User: The target is 50S ribosomal protein L6 from Candidatus Brocadiales, possibly just one domain: MNKFIDPKLYGLPPSTKLTQASTNQFEIIIQRKSRIIMKDGEGILAKANKIKHHVPGAKVSLKTSAPVCSKTKVFLEGYGIRVSVHC

The starting binder is a nanobody, numbered sequentially rather than by an antibody scheme: EVQLVESGGGLVQPGGSLRLSCAASGFVSSIVGTGWFRQAPGQEREFVALIVIKFGTTDYEDSAKGRFTISRDNAKNTVYLQMNSLKPEDTGVYFCAAWTLDGRTPKLNEYWGQGTQVTVSS

Backbone model:
């Protein structure tokens, strides 16, 4: 598990769980029971875009314990945000 | 501006196999994902399987796991659903869906084929 980093460095809310695997690779961590739906996907994309603003060329992924709606998975991965469910 | 044509449906006995095909044409370079849904009489369309093109990610509804496999032939813009160990409960019209991203707004556009009938009975 990568070390948590300060989300405020990337213009993200302080509650954002953010890790960095390398100079260009970031993970947004969401641990919850409720399903990730399309509205959540839009928010995750917005956070990923803020990271890419600070680090051009960054690869951002979602790591979550929640189930993810099929269309939300297509949406996020279509924008290049890989989705990993359960660790 | 994306067209989808399903094929490969038919009548099979329980325990049999079928391979469905979904051929895409039109503005196919914009497709980011393809999936299969099924509709039994009097029921809503139910998710069966999907594949996301960029990462090759697949997802299946619970009853399909271990029996169905979705795959893609990149050269032919065709997605397949290999259905094994078919049961009468699998009977229905199988629809192919494709999703594209709008380049101006973060949303999915959704396209459907006309469907192919799968009937599993003795």
């Amino acid at each position: 598990m990568n070390k948590f980093i300060d989300p405020k460095l990337y213009g993200l809310p302080p509650s954002t769980k953010l890790t960095q695997a390398s100079t260009n690779q970031f993970e947004i961590i969401i641990q919850r029971k409720s399903r990730i739906i399309m509205k959540d996907g839009e928010g995750i994309l917005a956070k990923a875009n803020k990271i890419k603003h600070h680090v051009p060329g960054a690869k951002v992924s979602l790591k979550t314990s929640a189930p993810v709606c099929s269309k939300t998975k297509v949406f996020l991965e279509g924008y290049g945000i890989r989705v990993s469910v359960h660790c | 501006e994306v067209q989808l044509v399903e094929s490969g449906g038919g009548l099979v006995q329980p325990g049999g196999s079928l391979r469905l095909s979904c051929a895409a044409s039109g503005f196919v370079s914009s497709i980011v994902g393809t999936g299969w849904f099924r509709q039994a009489p009097g029921q809503e369309r139910e998710f069966v399987a999907l594949i996301v093109i960029k990462f090759g990610t697949t997802d299946y509804e619970d009853s399909a796991k271990g029996r169905f496999t979705i795959s893609r032939d990149n050269a032919k813009n065709t997605v397949y659903l290999q259905m094994n160990s078919l049961k009468p409960e699998d009977t229905g019209v199988y629809f192919c869906a494709a999703w594209t991203l709008d380049g101006r707004t973060p949303k999915l556009n959704e396209y459907w084929g006309q469907g192919t009938q799968v009937t599993v009975s003795s």

Where do they meet?

Advisor: Mainly along the target's helical stretch from S70 to Y79, and onward to R82. In the binder's CDR2, L50 and V52 cover target V74, while F55 and T57 meet target E77. CDR3 lies against target K71, V74, F75, G78 and Y79. No binder here has been made or tested; all structures and outcomes are computed.

User: Is a variant with F to E at position 55 and T to L at position 105 predicted to be the better binder?

Advisor: No, it is predicted to be far worse. Binder F55 rests against target E77, G80 and R82. Glutamate gives up that packing and puts a negative charge beside E77, a likely cause, though the substitutions are not separated. In CDR3, L105 keeps threonine's backbone hydrogen bond to target Y79.

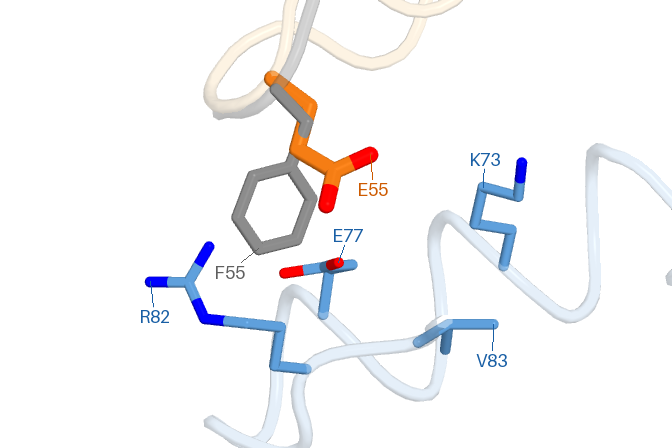
F to E at position 55 near target E77 and R82, with the old binder laid onto the new pose, the old side chain gray, the new orange and target residues blue. These views use one predicted model apiece and draw its polar contacts as dashes; the discussion ignores those that don't recur across predictions.

User: What would you expect from T to S at position 57, G to R at 103, T to L at 105 and P to V at 106?

Advisor: Probably no change in binding. Binder S57 keeps the hydrogen bond to target E77, and V106 covers target F75 and Y79 as proline does. Binder R103 gains a hydrogen bond to the backbone of target G78, but position 105 loses its bond to target Y79, and binder D59 its salt bridge to target K73. These may cancel out.

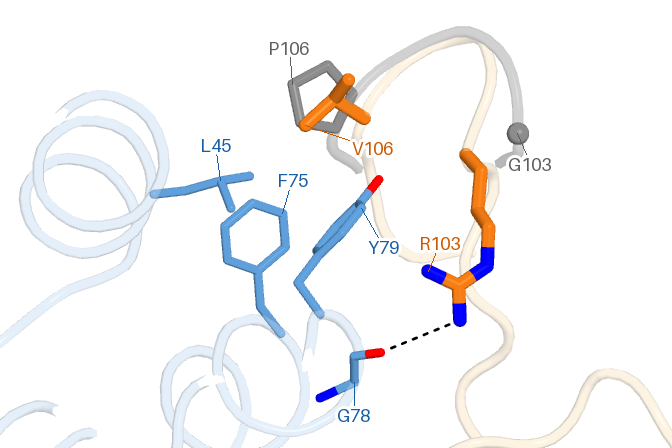
P to V at position 106 and G to R at 103, near target F75, G78 and Y79.

User: True or false: K to L at position 54 with W to F at position 99 leaves binding about equal.

Advisor: False; predicted binding improves, and this becomes the parent sequence, the base for further steps. In CDR3, F99 reaches target K71 as well as V74, which tryptophan already touches. Binder F37 and E110 also settle against K71, perhaps because the smaller ring makes room. Binder L54 only grazes target E77 and G80, whereas lysine rests on G80. Neither substitution can take sole credit.

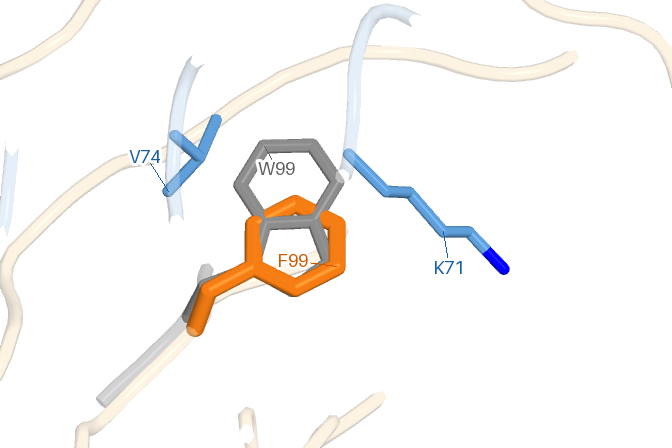
W to F at position 99, with target K71 and V74.

User: Could V to I at position 32, G to D at 56, T to S at 57 and G to R at 103 tighten the hold?

Advisor: Yes, a tighter hold is predicted, and all four enter the parent sequence. In CDR1, residue 32 shifts from target G78 to V74, a plausible hydrophobic partner for the longer isoleucine. Binder S57 keeps the hydrogen bond to target E77 without threonine's packing. Positions 56 and 103 make no stable contact before or after, so the source of the gain is uncertain.

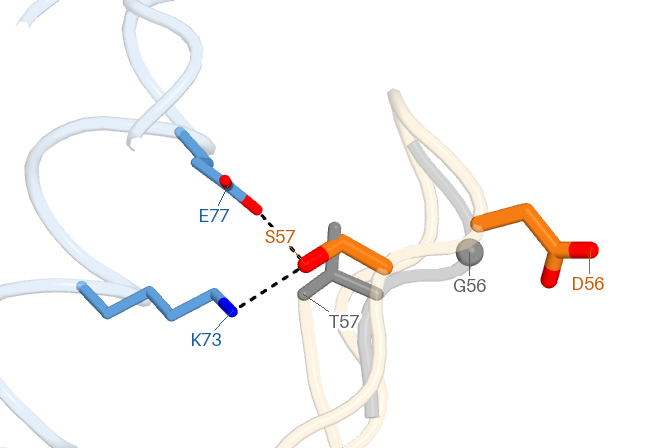
T to S at position 57 and G to D at 56, with target K73 and E77.

User: Up, down or flat: how does binding move with L to K at position 50, F to R at 55, P to W at 106 and L to E at 108?

Advisor: Sharply down, by prediction. The variant cannot be placed reliably, so its contacts are unknown. In the parent sequence, L50 and L108 both touch target V74, F55 spans target E77 and G80 to R82, and P106 meets target F75 and Y79. Three charges and a bulky ring probably disrupt this largely nonpolar packing.

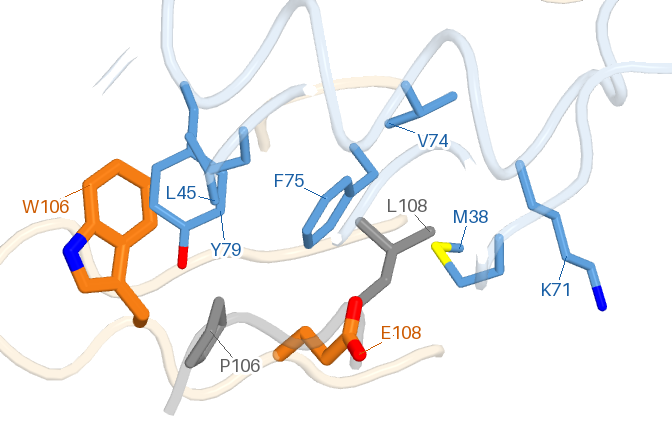
L to E at position 108 and P to W at 106, laid onto the earlier pose near target M38, K71, F75 and Y79.

User: Is binding predicted to be better with I to V at position 32, F to V at 55, S to P at 57 and F to W at 99?

Advisor: No, it is predicted to be much worse. Binder V55 reaches only target E77, and P57 has no hydroxyl to bond with that glutamate. The two reversions also remove the contacts of binder 32 with target V74 and binder 99 with target K71. Any of these losses could contribute.

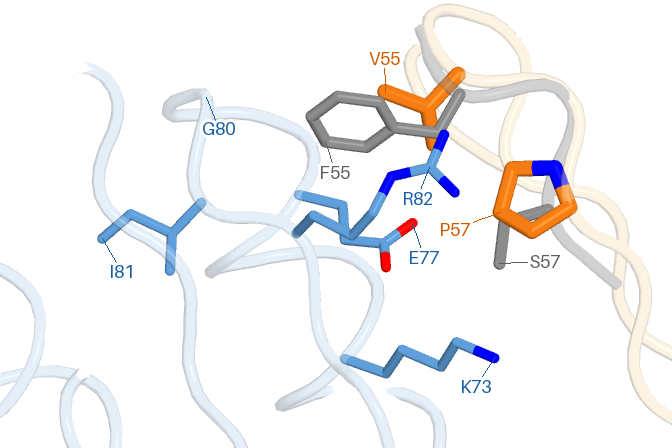
F to V at position 55 and S to P at 57, near target E77, G80, I81 and R82.

User: What, if anything, would K to G at position 107 do to binding?

Advisor: Probably nothing. This CDR3 residue only brushes target F75 and Y79 either way, so its side chain appears dispensable. Nearby, binder P106 slips off Y79 while D102 gains a backbone hydrogen bond to it.

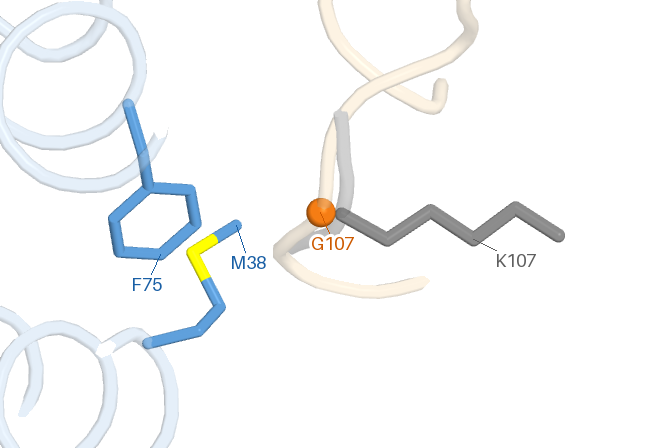
K to G at position 107, with target M38 and F75.

User: Claim: with I to V at position 32 and L to R at position 54, the variant binds about as well as the parent sequence. True or false?

Advisor: True, as predicted, so the parent sequence stays. Binder V32 largely loses touch with target V74, while R54 lies closer against target E77 than leucine does, though without a salt bridge. One change may offset the other.

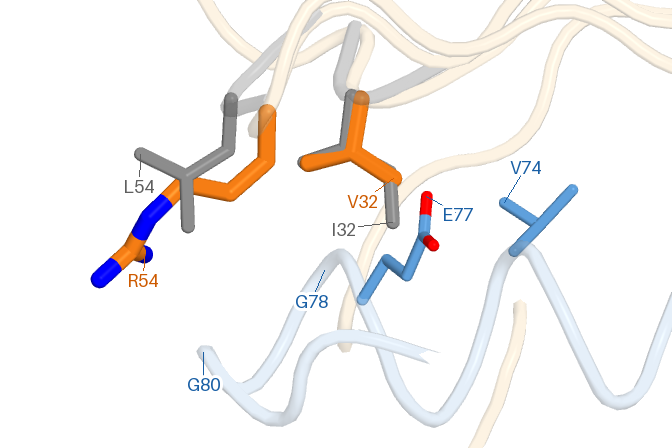
L to R at position 54 and I to V at 32, near target V74, E77 and G78.

User: Could F to N at position 55 give a tighter hold?

Advisor: No, the predicted hold is far looser. Asparagine hydrogen-bonds to target E77 but gives up the ring's packing across E77, G80, I81 and R82. Binder S57 also loses its bond to E77, and V52 its contact with target V74. This lone substitution suggests that one polar bond cannot replace a broad aromatic surface.

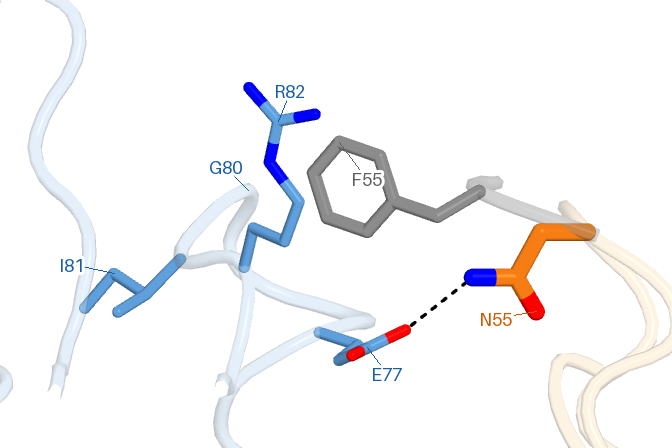
F to N at position 55, with target E77, G80, I81 and R82.

User: Up, down or flat for L to T at position 54, F to R at 55, S to R at 57 and F to Q at 99?

Advisor: Predicted binding goes far down. There is no trustworthy model of this complex to explain why. Plausibly it suffers from losing two rings, binder F55 beside target G80 and binder F99 on target K71 and V74, while adding two positive charges near target R82.

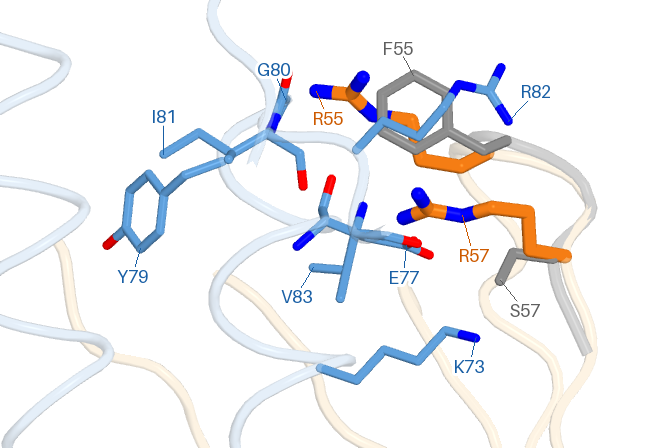
F to R at position 55 and S to R at 57, laid onto the earlier pose near target K73, E77 and R82.

User: Is S to R at position 57 alone predicted to make a better binder?

Advisor: No, a worse one is predicted. Arginine replaces serine's hydrogen bond to target E77 with a salt bridge, and binder D59 regains its bridge to target K73. But the arginine also approaches target R82, and that repulsion may outweigh the gains.

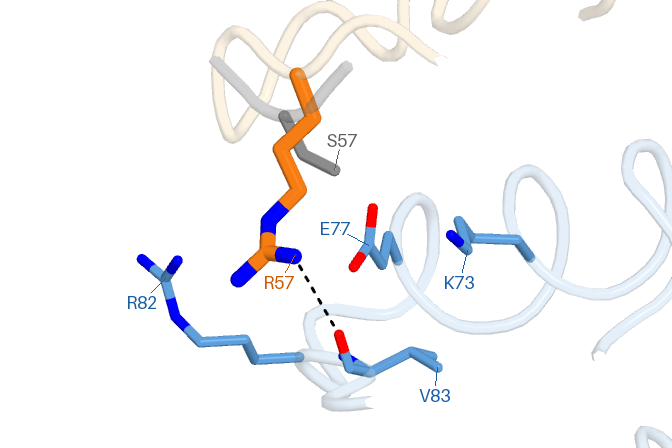
S to R at position 57, near target K73, E77 and R82.

User: What would you expect V to R at position 52 to do?

Advisor: Probably little to binding. Valine touches only target V74, whereas arginine also lies along K73 and salt-bridges E77. However, it sits near K73's positive charge, and the binder loses S57's bond to E77 and some packing by L50 and F55. The trade appears even.

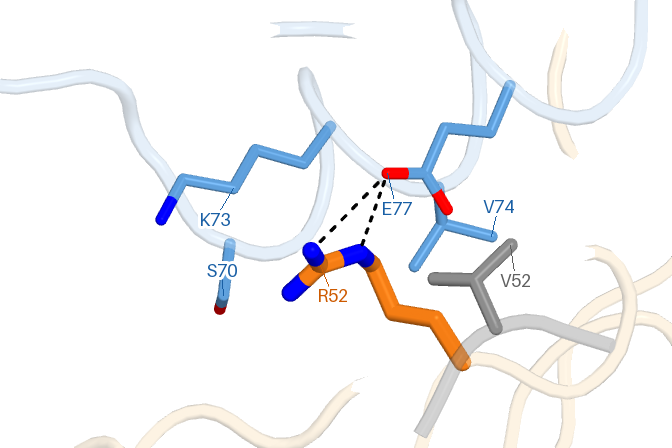
V to R at position 52, with target S70, K73, V74 and E77.

User: True or false: F to A at position 55 with D to W at position 59 binds about like the parent sequence.

Advisor: False; it is predicted to bind far worse. Binder A55 touches target E77 and makes a backbone hydrogen bond to R82, but leaves G80 and I81 uncovered. Binder W59 lies against target K73 and V83, where aspartate hardly reaches K73. Given the asparagine result, the missing F55 ring is the likelier cause.

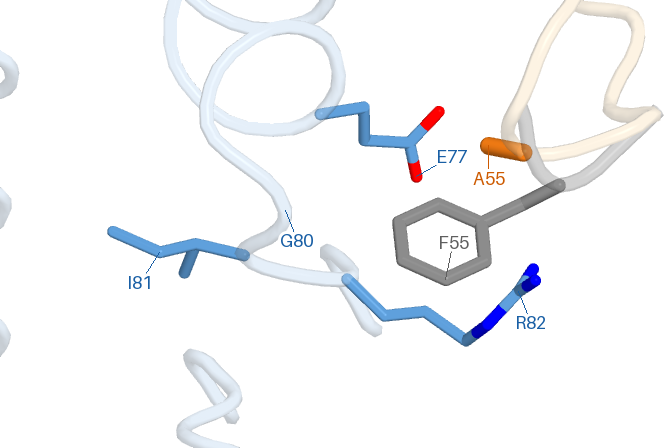
F to A at position 55, with target E77, G80, I81 and R82.

User: Could S to G at position 57 tighten the hold?

Advisor: No, a much looser hold is expected. Removing the hydroxyl removes the hydrogen bond to target E77, and glycine makes no lasting contact in its place. It may also make CDR2 more flexible.

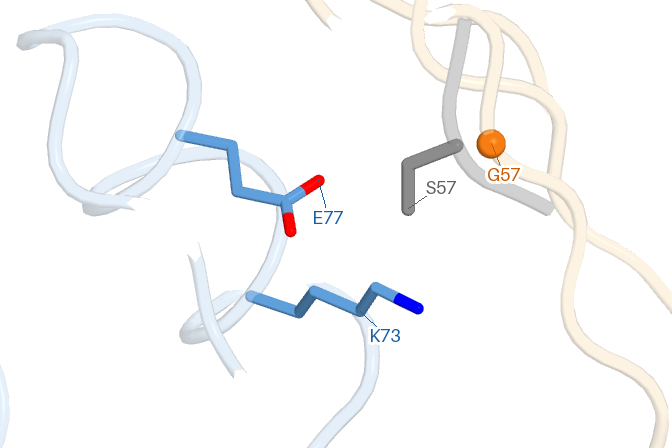
S to G at position 57, with target K73 and E77.

User: Up, down or flat for F to M at position 99?

Advisor: Down, in the prediction. Methionine keeps the contact with target V74 but loses K71. A flat ring may fit against that lysine's hydrocarbon stem better than a flexible chain does.

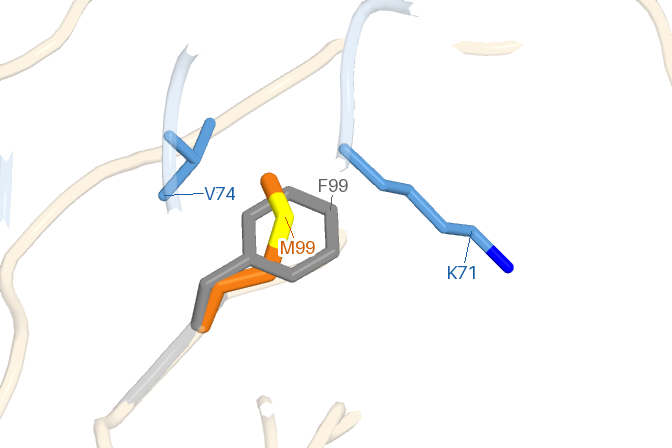
F to M at position 99, with target K71 and V74.

User: Is L to A at position 54 predicted to give the better binder?

Advisor: Yes, it is predicted to be better, and alanine joins the parent sequence. Leucine only skims target E77 and G80, whereas alanine sits against E77. The smaller side chain may let the loop settle closer.

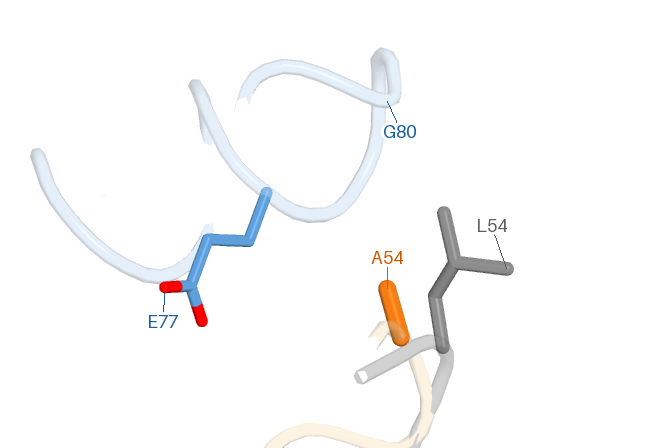
L to A at position 54, with target E77 and G80.

User: What would T to V at position 34, A to I at 54, F to Y at 99 and P to V at 106 do to binding?

Advisor: Probably weaken it. Binder I54, Y99 and V106 keep their predecessors' partners, and position 34 has no steady contact either way, so these contacts explain little. Elsewhere, binder L108 loses target M38 and binder E110 its packing against target K71, though L101 and R103 gain contacts. No single substitution can be blamed.

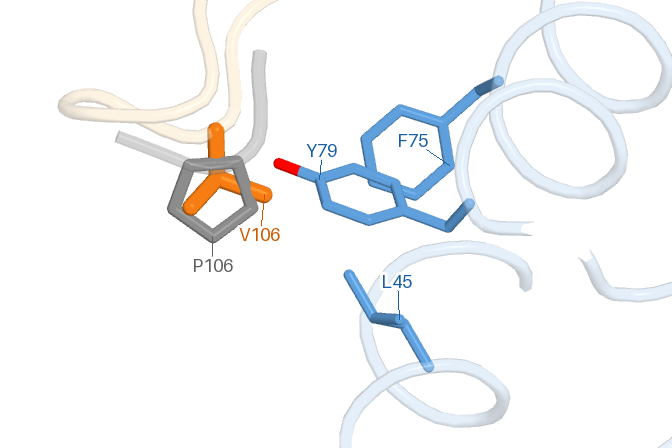
P to V at position 106, with target L45, F75 and Y79.

User: Which design comes out best overall?

Advisor: The current parent sequence, predicted to bind far better than the start: EVQLVESGGGLVQPGGSLRLSCAASGFVSSIIGTGWFRQAPGQEREFVALIVIAFDSTDYEDSAKGRFTISRDNAKNTVYLQMNSLKPEDTGVYFCAAFTLDRRTPKLNEYWGQGTQVTVSS

It carries V to I at position 32, K to A at 54, G to D at 56, T to S at 57, W to F at 99 and G to R at 103, and its interface is modelled with confidence.

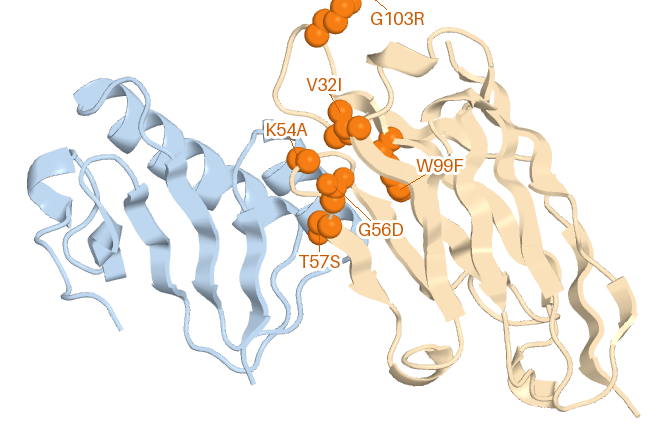
The whole final complex, with the target pale blue, the binder pale orange and side chains that differ from the start as orange spheres.

User: What does this target want from a binder?

Advisor: In CDR2, the predictions favor phenylalanine at 55, spread across target E77, G80, I81 and R82; every variant lacking it fares far worse. They also favor a small hydroxyl side chain at 57 to bond with E77, and alanine over leucine at 54. In CDR3, they favor phenylalanine at 99, against target K71 and V74.

The best design also surrounds V74 with binder I32, L50, V52 and L108, covers target Y79 with L101 and P106, and pairs binder E110 with target K71, although these roles are mostly not isolated. Position 52 tolerates arginine, and 107 tolerates glycine.

The predictions argue against glycine or arginine at 57, methionine at 99, and loading the nonpolar contacts with several charges. A salt bridge to target E77 brings no predicted gain from either 52 or 57, probably because the target's positive K73 and R82 flank it.